The target is an ACT domain-containing protein from Thermoprotei.

Target sequence: MGRDLRGGVKPIETFRIDRSPELEAKNIARELCSKKMVSLLIKVSDQSVLDRVIKALIREGVSIFAADNKEDIVILYLTRRDKKGCSELVSSL

Starting minibinder: MESAEEKFERFLRIRARAAEKIKKGKKVRVKIGDVDFYLYAARENGREVLVFFLLEKDPEEMSEDTARFIVDLAINRNVRVIFAPREFLLQ

Backbone model:
Amino acid sequence: MGRDLRGGVKPIETFRIDRSPELEAKNIARELCSKKMVSLLIKVSDQSVLDRVIKALIREGVSIFAADNKEDIVILYLTRRDKKGCSELVSSL
Amino acid sequence: MESAEEKFERFLRIRARAAEKIKKGKKVRVKIGDVDFYLYAARENGREVLVFFLLEKDPEEMSEDTARFIVDLAINRNVRVIFAPREFLLQ
């Protein structure tokens, strides 16, 4: 019989700040429980959003592996080294 | 065309090369605020890439000050910044 194989490698997912930096940081931290790296695009012209994003990412235990700047966009490549609590995060304990 | 995973692997190779150069005595030391780094500068596709190795204790989590520095540098110098934990100097 054929095998349904599936172990394809997917591209690194890219995120944006649509609503709240704090909510997006939590979502990114959750995504990094199963993903090695994600990217996040932020407009450099937005002052307080950028500051809030940095604070929120650090609070969630997310680290910056690399940063790139292209025109008005900062591209952050994000990782998570300590995945403690990933299996406990959503389970209602 | 280069996938995101291929970009990630390329960044890892640049970081490893920088670590080897620093270990062999190419130690450019910089202090930014109260944080000390070793700096290695490389060129990739005509663009400057800066690799910073933290010299202080390397915590499991990145500090807010370090993250802000990385972002500000990428914005204000229009360069690619790769952050490398100190642990990569101990190999």

Every structure and binding effect here is computed, and none is measured.

What F8Y does, basically, is sharply reduce predicted binding. The binder's Phe8, in helix 1, rests against the target's Ile12, Met37 and Phe65. Tyrosine adds only a hydroxyl, yet the complex no longer settles into a reliable arrangement, so the contacts cannot tell us why. The starting design remains our incumbent, the best so far.

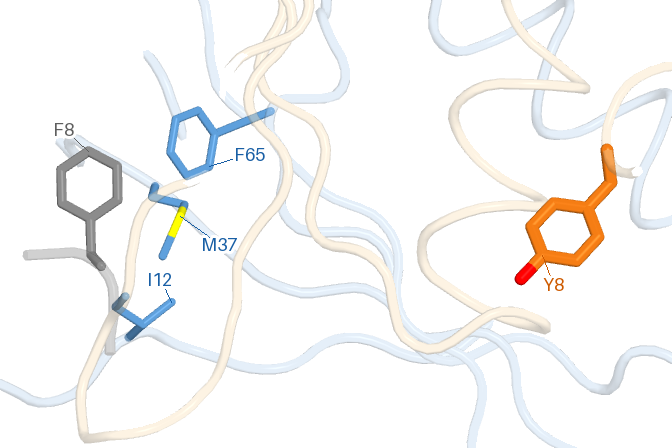
F8Y laid onto the earlier pose, with the old side chain gray, the new one orange, and target Ile12, Met37 and Phe65 blue. Dashes in these pictures mark polar contacts in a single prediction; a bond that most other predictions lack is treated as absent in the text.

R15I/R68N, compared with the incumbent, produces looser predicted binding. Binder Arg15 lay against target Phe65, while binder Arg68, in helix 2, formed a salt bridge with target Asp51. Neither shorter, uncharged replacement keeps a lasting contact, and the binder docks differently. Lost reach and lost charge could both matter.

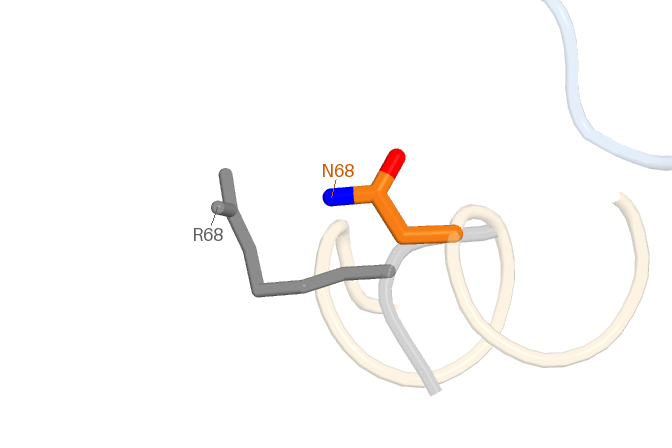
R68N, with the old binder laid onto the new pose and no target residue near enough to draw.

For V79A/F83V, the verdict is a binder likely tighter than the incumbent. Binder position 79, in a loop, only grazes the target either way. In strand 4, Val83 keeps the backbone hydrogen bond to target Phe65 and now also packs against it, while binder Asn78 gains a hydrogen bond to target Asn69. Smaller side chains may let the strand seat better, though we cannot divide the credit. Both changes carry forward.

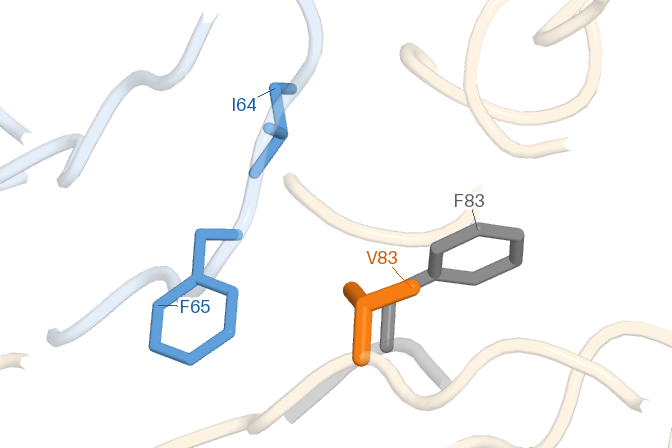
F83V beside target Ile64 and Phe65.

What E60D does is leave predicted binding about where it was. The binder's loop residue Glu60 touches target Arg81 and Asp82, forming a salt bridge with the arginine. Aspartate loses touch with Asp82 but preserves the bridge, which probably explains the tie. We keep Glu60.

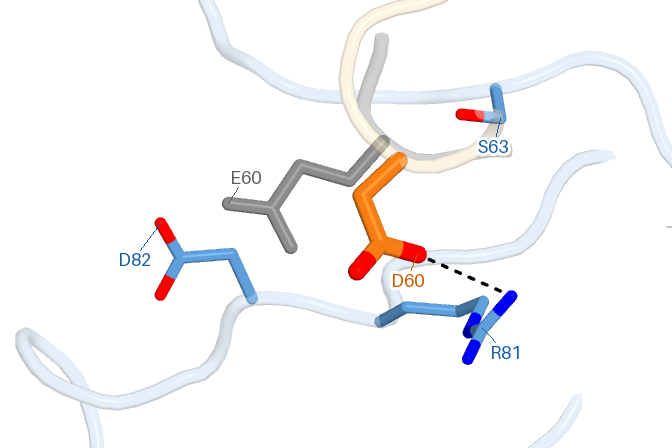
E60D near target Ser63, Arg81 and Asp82.

Against the incumbent, L12E/E64S produces tighter predicted binding. In helix 1, Glu12 gives up the leucine's contact with target Phe65. In helix 2, Ser64 leans on target Lys55 just as the glutamate did. Elsewhere, binder Val71 gains packing on target Leu76 and binder Glu87 pairs with target Arg81, while contacts with target Ile58 fall away. Removing a negative charge that initially sat near target Asp51 may help, but neither change is tested alone. This is our new incumbent.

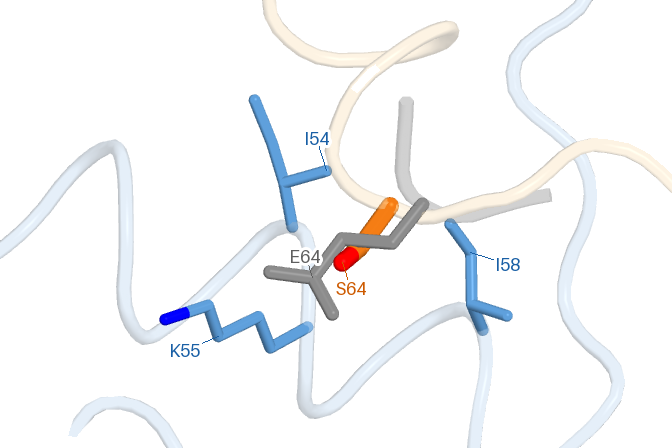
E64S with target Ile54, Lys55 and Ile58.

V71Y/A74S comes out as likely far looser than the incumbent. Both positions are in binder helix 2, where Val71 nestles against the target's Leu50, Ile54 and Leu76, and Ala74 meets target Ala67. The variant has no dependable docking. A bulky ring in that hydrophobic patch is a plausible cause, though the polar serine may contribute.

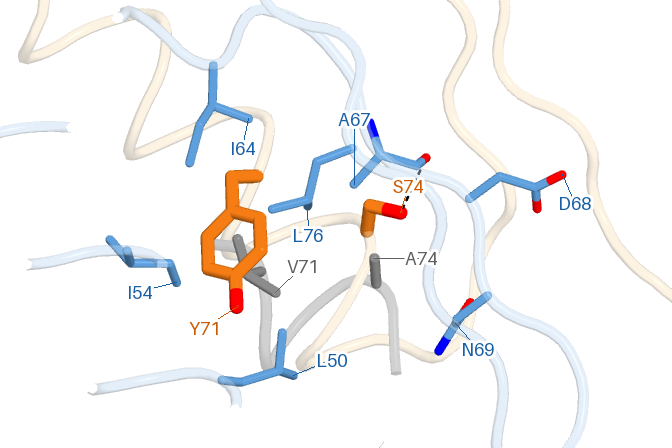
V71Y/A74S amid target residues including Leu50, Ile54, Ala67 and Leu76.

The effect of R47V/I75G is to cut predicted binding severely. Binder Arg47, in strand 3, made a salt bridge with target Asp68 and a hydrogen bond to the backbone of target Asn69; a valine side chain can do neither. Binder Ile75 covered target Val44 and Val74, whereas glycine merely brushes target Ala67 and may also weaken helix 2. With both anchors gone, the binder sits differently.

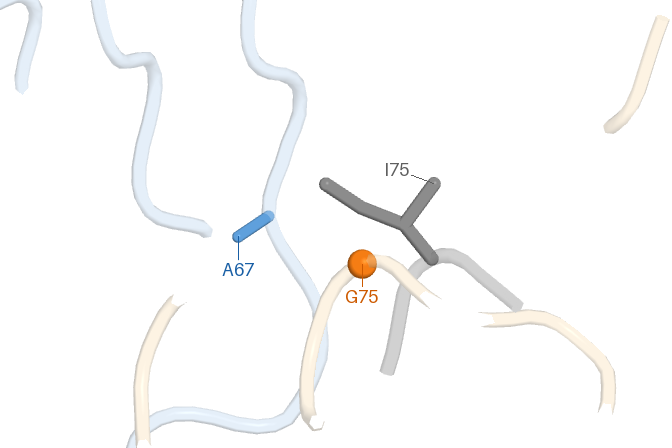
I75G near target Ala67, with the old binder laid onto the new pose.

V71H, next to the incumbent, produces much looser predicted binding. The valine's packing on target Leu50, Ile54 and Leu76 gives way to no credible complex. Because this change comes alone, it implicates position 71 directly: histidine is presumably too large or too polar for those hydrophobic neighbors.

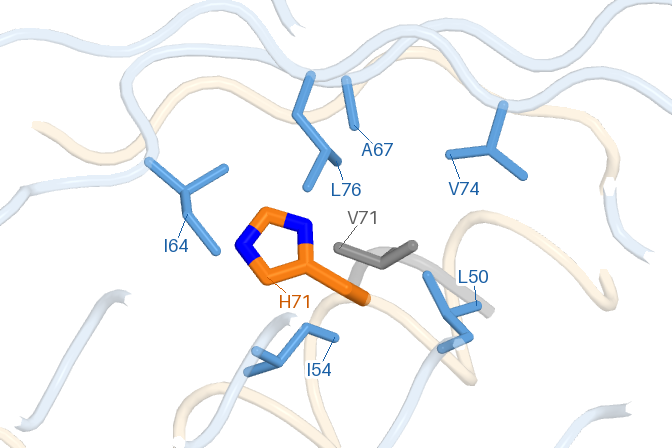
V71H among target residues including Leu50, Ile54 and Leu76.

With A74P/E87L, the binder is likely far looser. Pro74 loses the alanine's contact with target Ala67, and Leu87, in helix 3, cannot maintain the salt bridge to target Arg81. The binder takes up another orientation. Proline lacks the backbone hydrogen a helix relies on, so distortion and lost charge are both suspects.

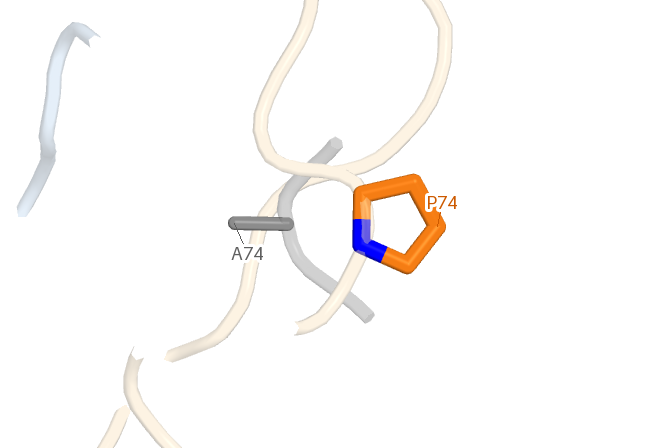
A74P, with the old binder laid onto the new pose and no target residue within drawing range.

What V81K does, basically, is greatly reduce predicted binding. Binder Val81, in strand 4, pairs backbone to backbone with target Ala67. With lysine that hydrogen bond disappears, the binder shifts, and its Arg47 lets go of target Asp68 and Asn69. Regained packing on target Ile58 and Ile64 does not compensate. Valine favors strands, so its side chain may matter even for a backbone contact.

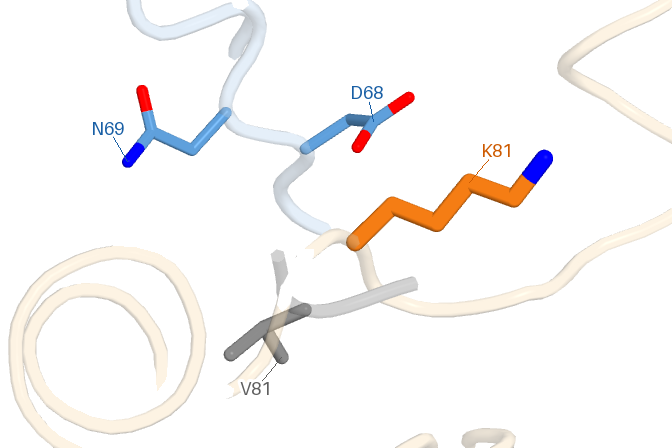
V81K near target Asp68 and Asn69, with the old binder laid onto the new pose.

A79I, set against the incumbent, produces far weaker predicted binding. Both alanine and isoleucine hardly reach the target from this binder loop. Around them, however, binder Arg47 and Asn78 lose their hydrogen bonds to target Asn69, and binder Val71 comes off target Leu76. Extra bulk seems to disturb the neighbors, consistent with the earlier gain when valine gave way to alanine here.

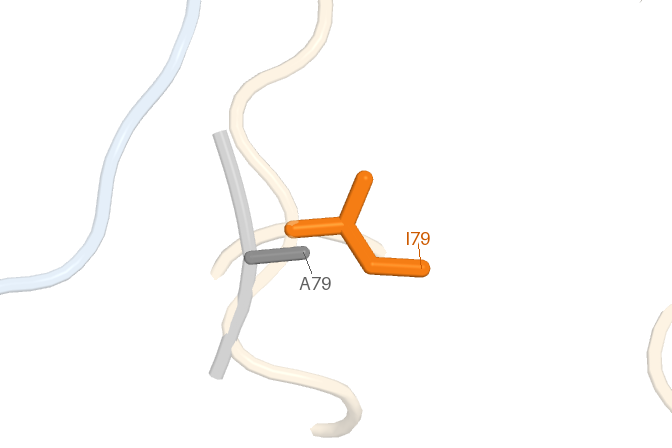
A79I, with no target residue close enough to show.

For A67R, the verdict is likely much looser binding. The binder's Ala67, in helix 2, lightly touches the target's Ile54, Ile58 and Ile64. With arginine, no trustworthy arrangement emerges. Light contact need not mean spare room, and a long, charged side chain probably fits poorly among these isoleucines.

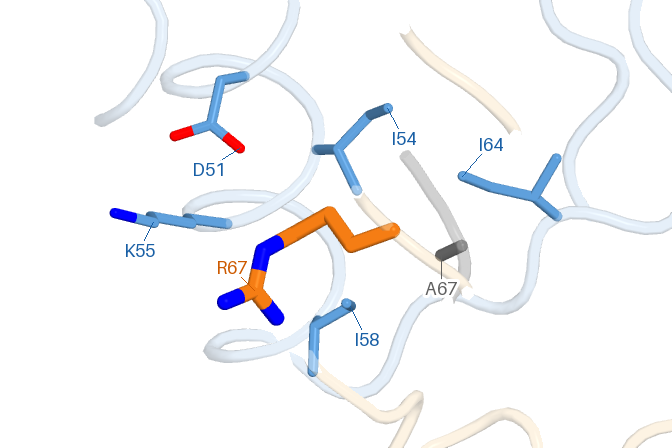
A67R with target Asp51, Ile54, Lys55, Ile58 and Ile64.

What V71M/V83W does is drastically lower predicted binding. Binder Val71 filled the patch at target Leu50, Ile54 and Leu76, and binder Val83 paired with target Phe65; now the docking is unresolved. Both replacements are hydrophobic but larger, which suggests crowding at one site or both.

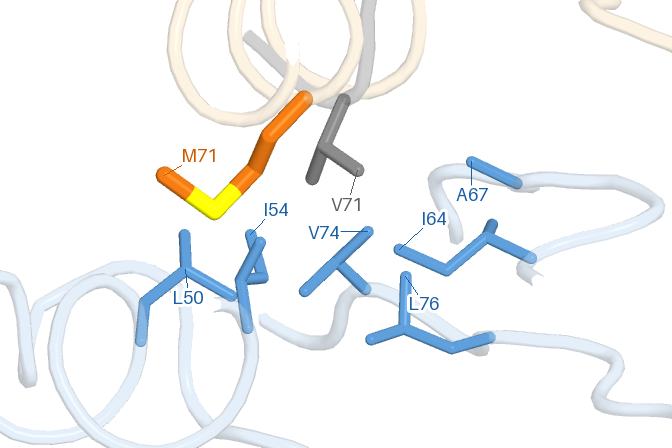
V71M laid onto the earlier pose, near target residues including Leu50, Ile54 and Leu76.

F8Y, compared with the present incumbent, produces tighter predicted binding. In this background binder Phe8 has no stable contact, whereas Tyr8 packs against target Lys36, Met37 and Phe65, and binder Ala4 picks up target Glu13. The same change fared very badly in the starting design. The intervening changes may have repositioned helix 1 so that tyrosine now fits. Tyr8 carries forward.

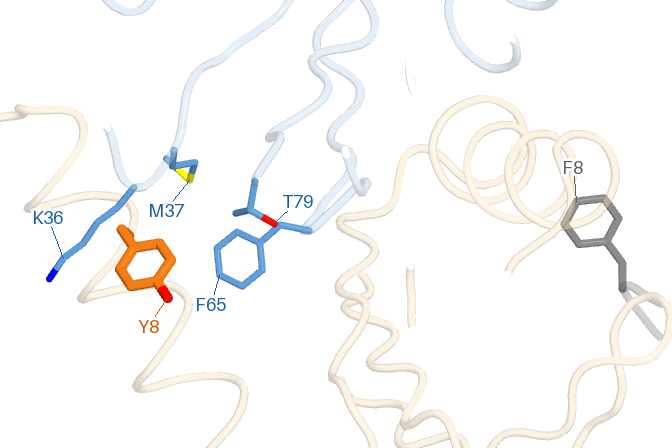
F8Y with target Lys36, Met37, Phe65 and Thr79, the old binder laid onto the new pose.

F11L is likely on par with the incumbent. Leucine at this helix 1 position covers the same target residues as phenylalanine: Met37, Phe65, Ala66 and Tyr77. Hydrophobic coverage apparently matters more here than an aromatic ring. Phe11 stays.

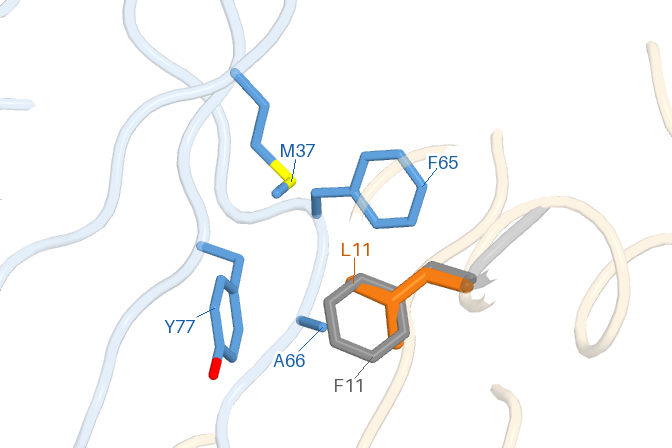
F11L against target Met37, Phe65, Ala66 and Tyr77.

The effect of M1G/E60D is to reduce predicted binding. The binder's first residue has no persistent contact in either form. Asp60 now trades the salt bridge with target Arg81 for a backbone hydrogen bond to target Ser63, and binder Tyr8 slips off target Lys36 and Met37. Since E60D was neutral earlier, the cause could be the glycine, the new background, or both.

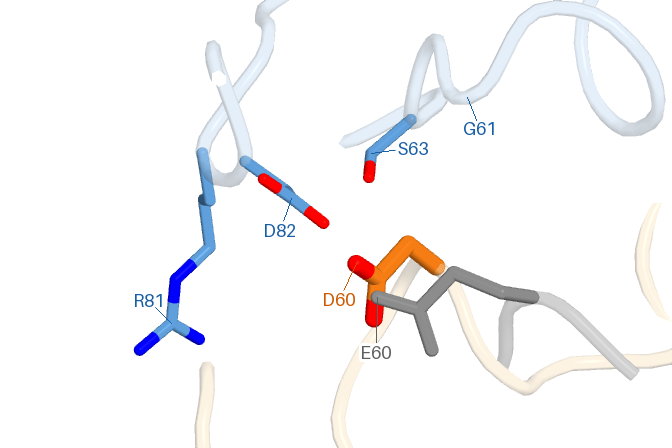
E60D near target Gly61, Ser63, Arg81 and Asp82.

The best design overall carries F8Y/L12E/E64S/V79A/F83V. It has a confidently modelled interface and is predicted to bind far better than the start.

Final sequence: MESAEEKYERFERIRARAAEKIKKGKKVRVKIGDVDFYLYAARENGREVLVFFLLEKDPEEMSSDTARFIVDLAINRNARVIVAPREFLLQ

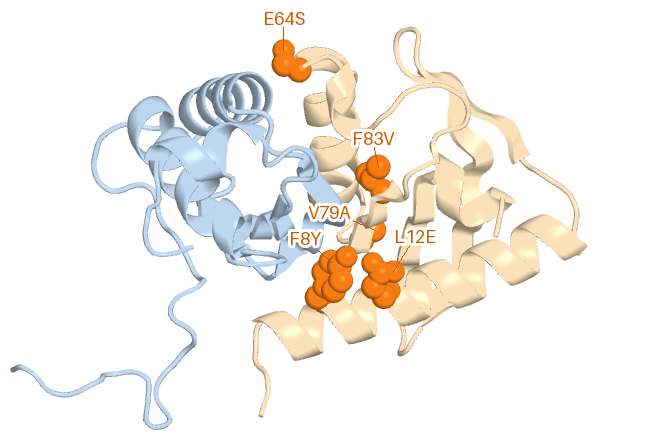
The final complex, with the target pale blue, the binder pale orange, and side chains that differ from the start as orange spheres.

So what does this target want? The predictions favor a binder strand paired with the target's Phe65 and Ala67, with compact valines at binder positions 83 and 81 and a small residue at 79. In helix 2, they favor Val71 against target Leu50, Ile54 and Leu76, Ile75 over target Val44 and Val74, and alanines at 67 and 74. Helix 1 covers target Met37 and Phe65, using phenylalanine or leucine at 11 and, in the final background, tyrosine at 8.

Around that core, the favored design matches charges: binder Arg47 and Arg80 with target Asp68, binder Arg68 with target Asp51, and binder Glu60 and Glu87 with target Arg81. The changes that strip such charges come paired with others, so each bridge's worth is uncertain.

The predictions argue against extra bulk at binder positions 67, 71 and 79, against lysine at 81 and, more tentatively, against tryptophan at 83 and proline or glycine in helix 2. They also caution against assuming that a change will behave the same way once the rest of the binder has changed.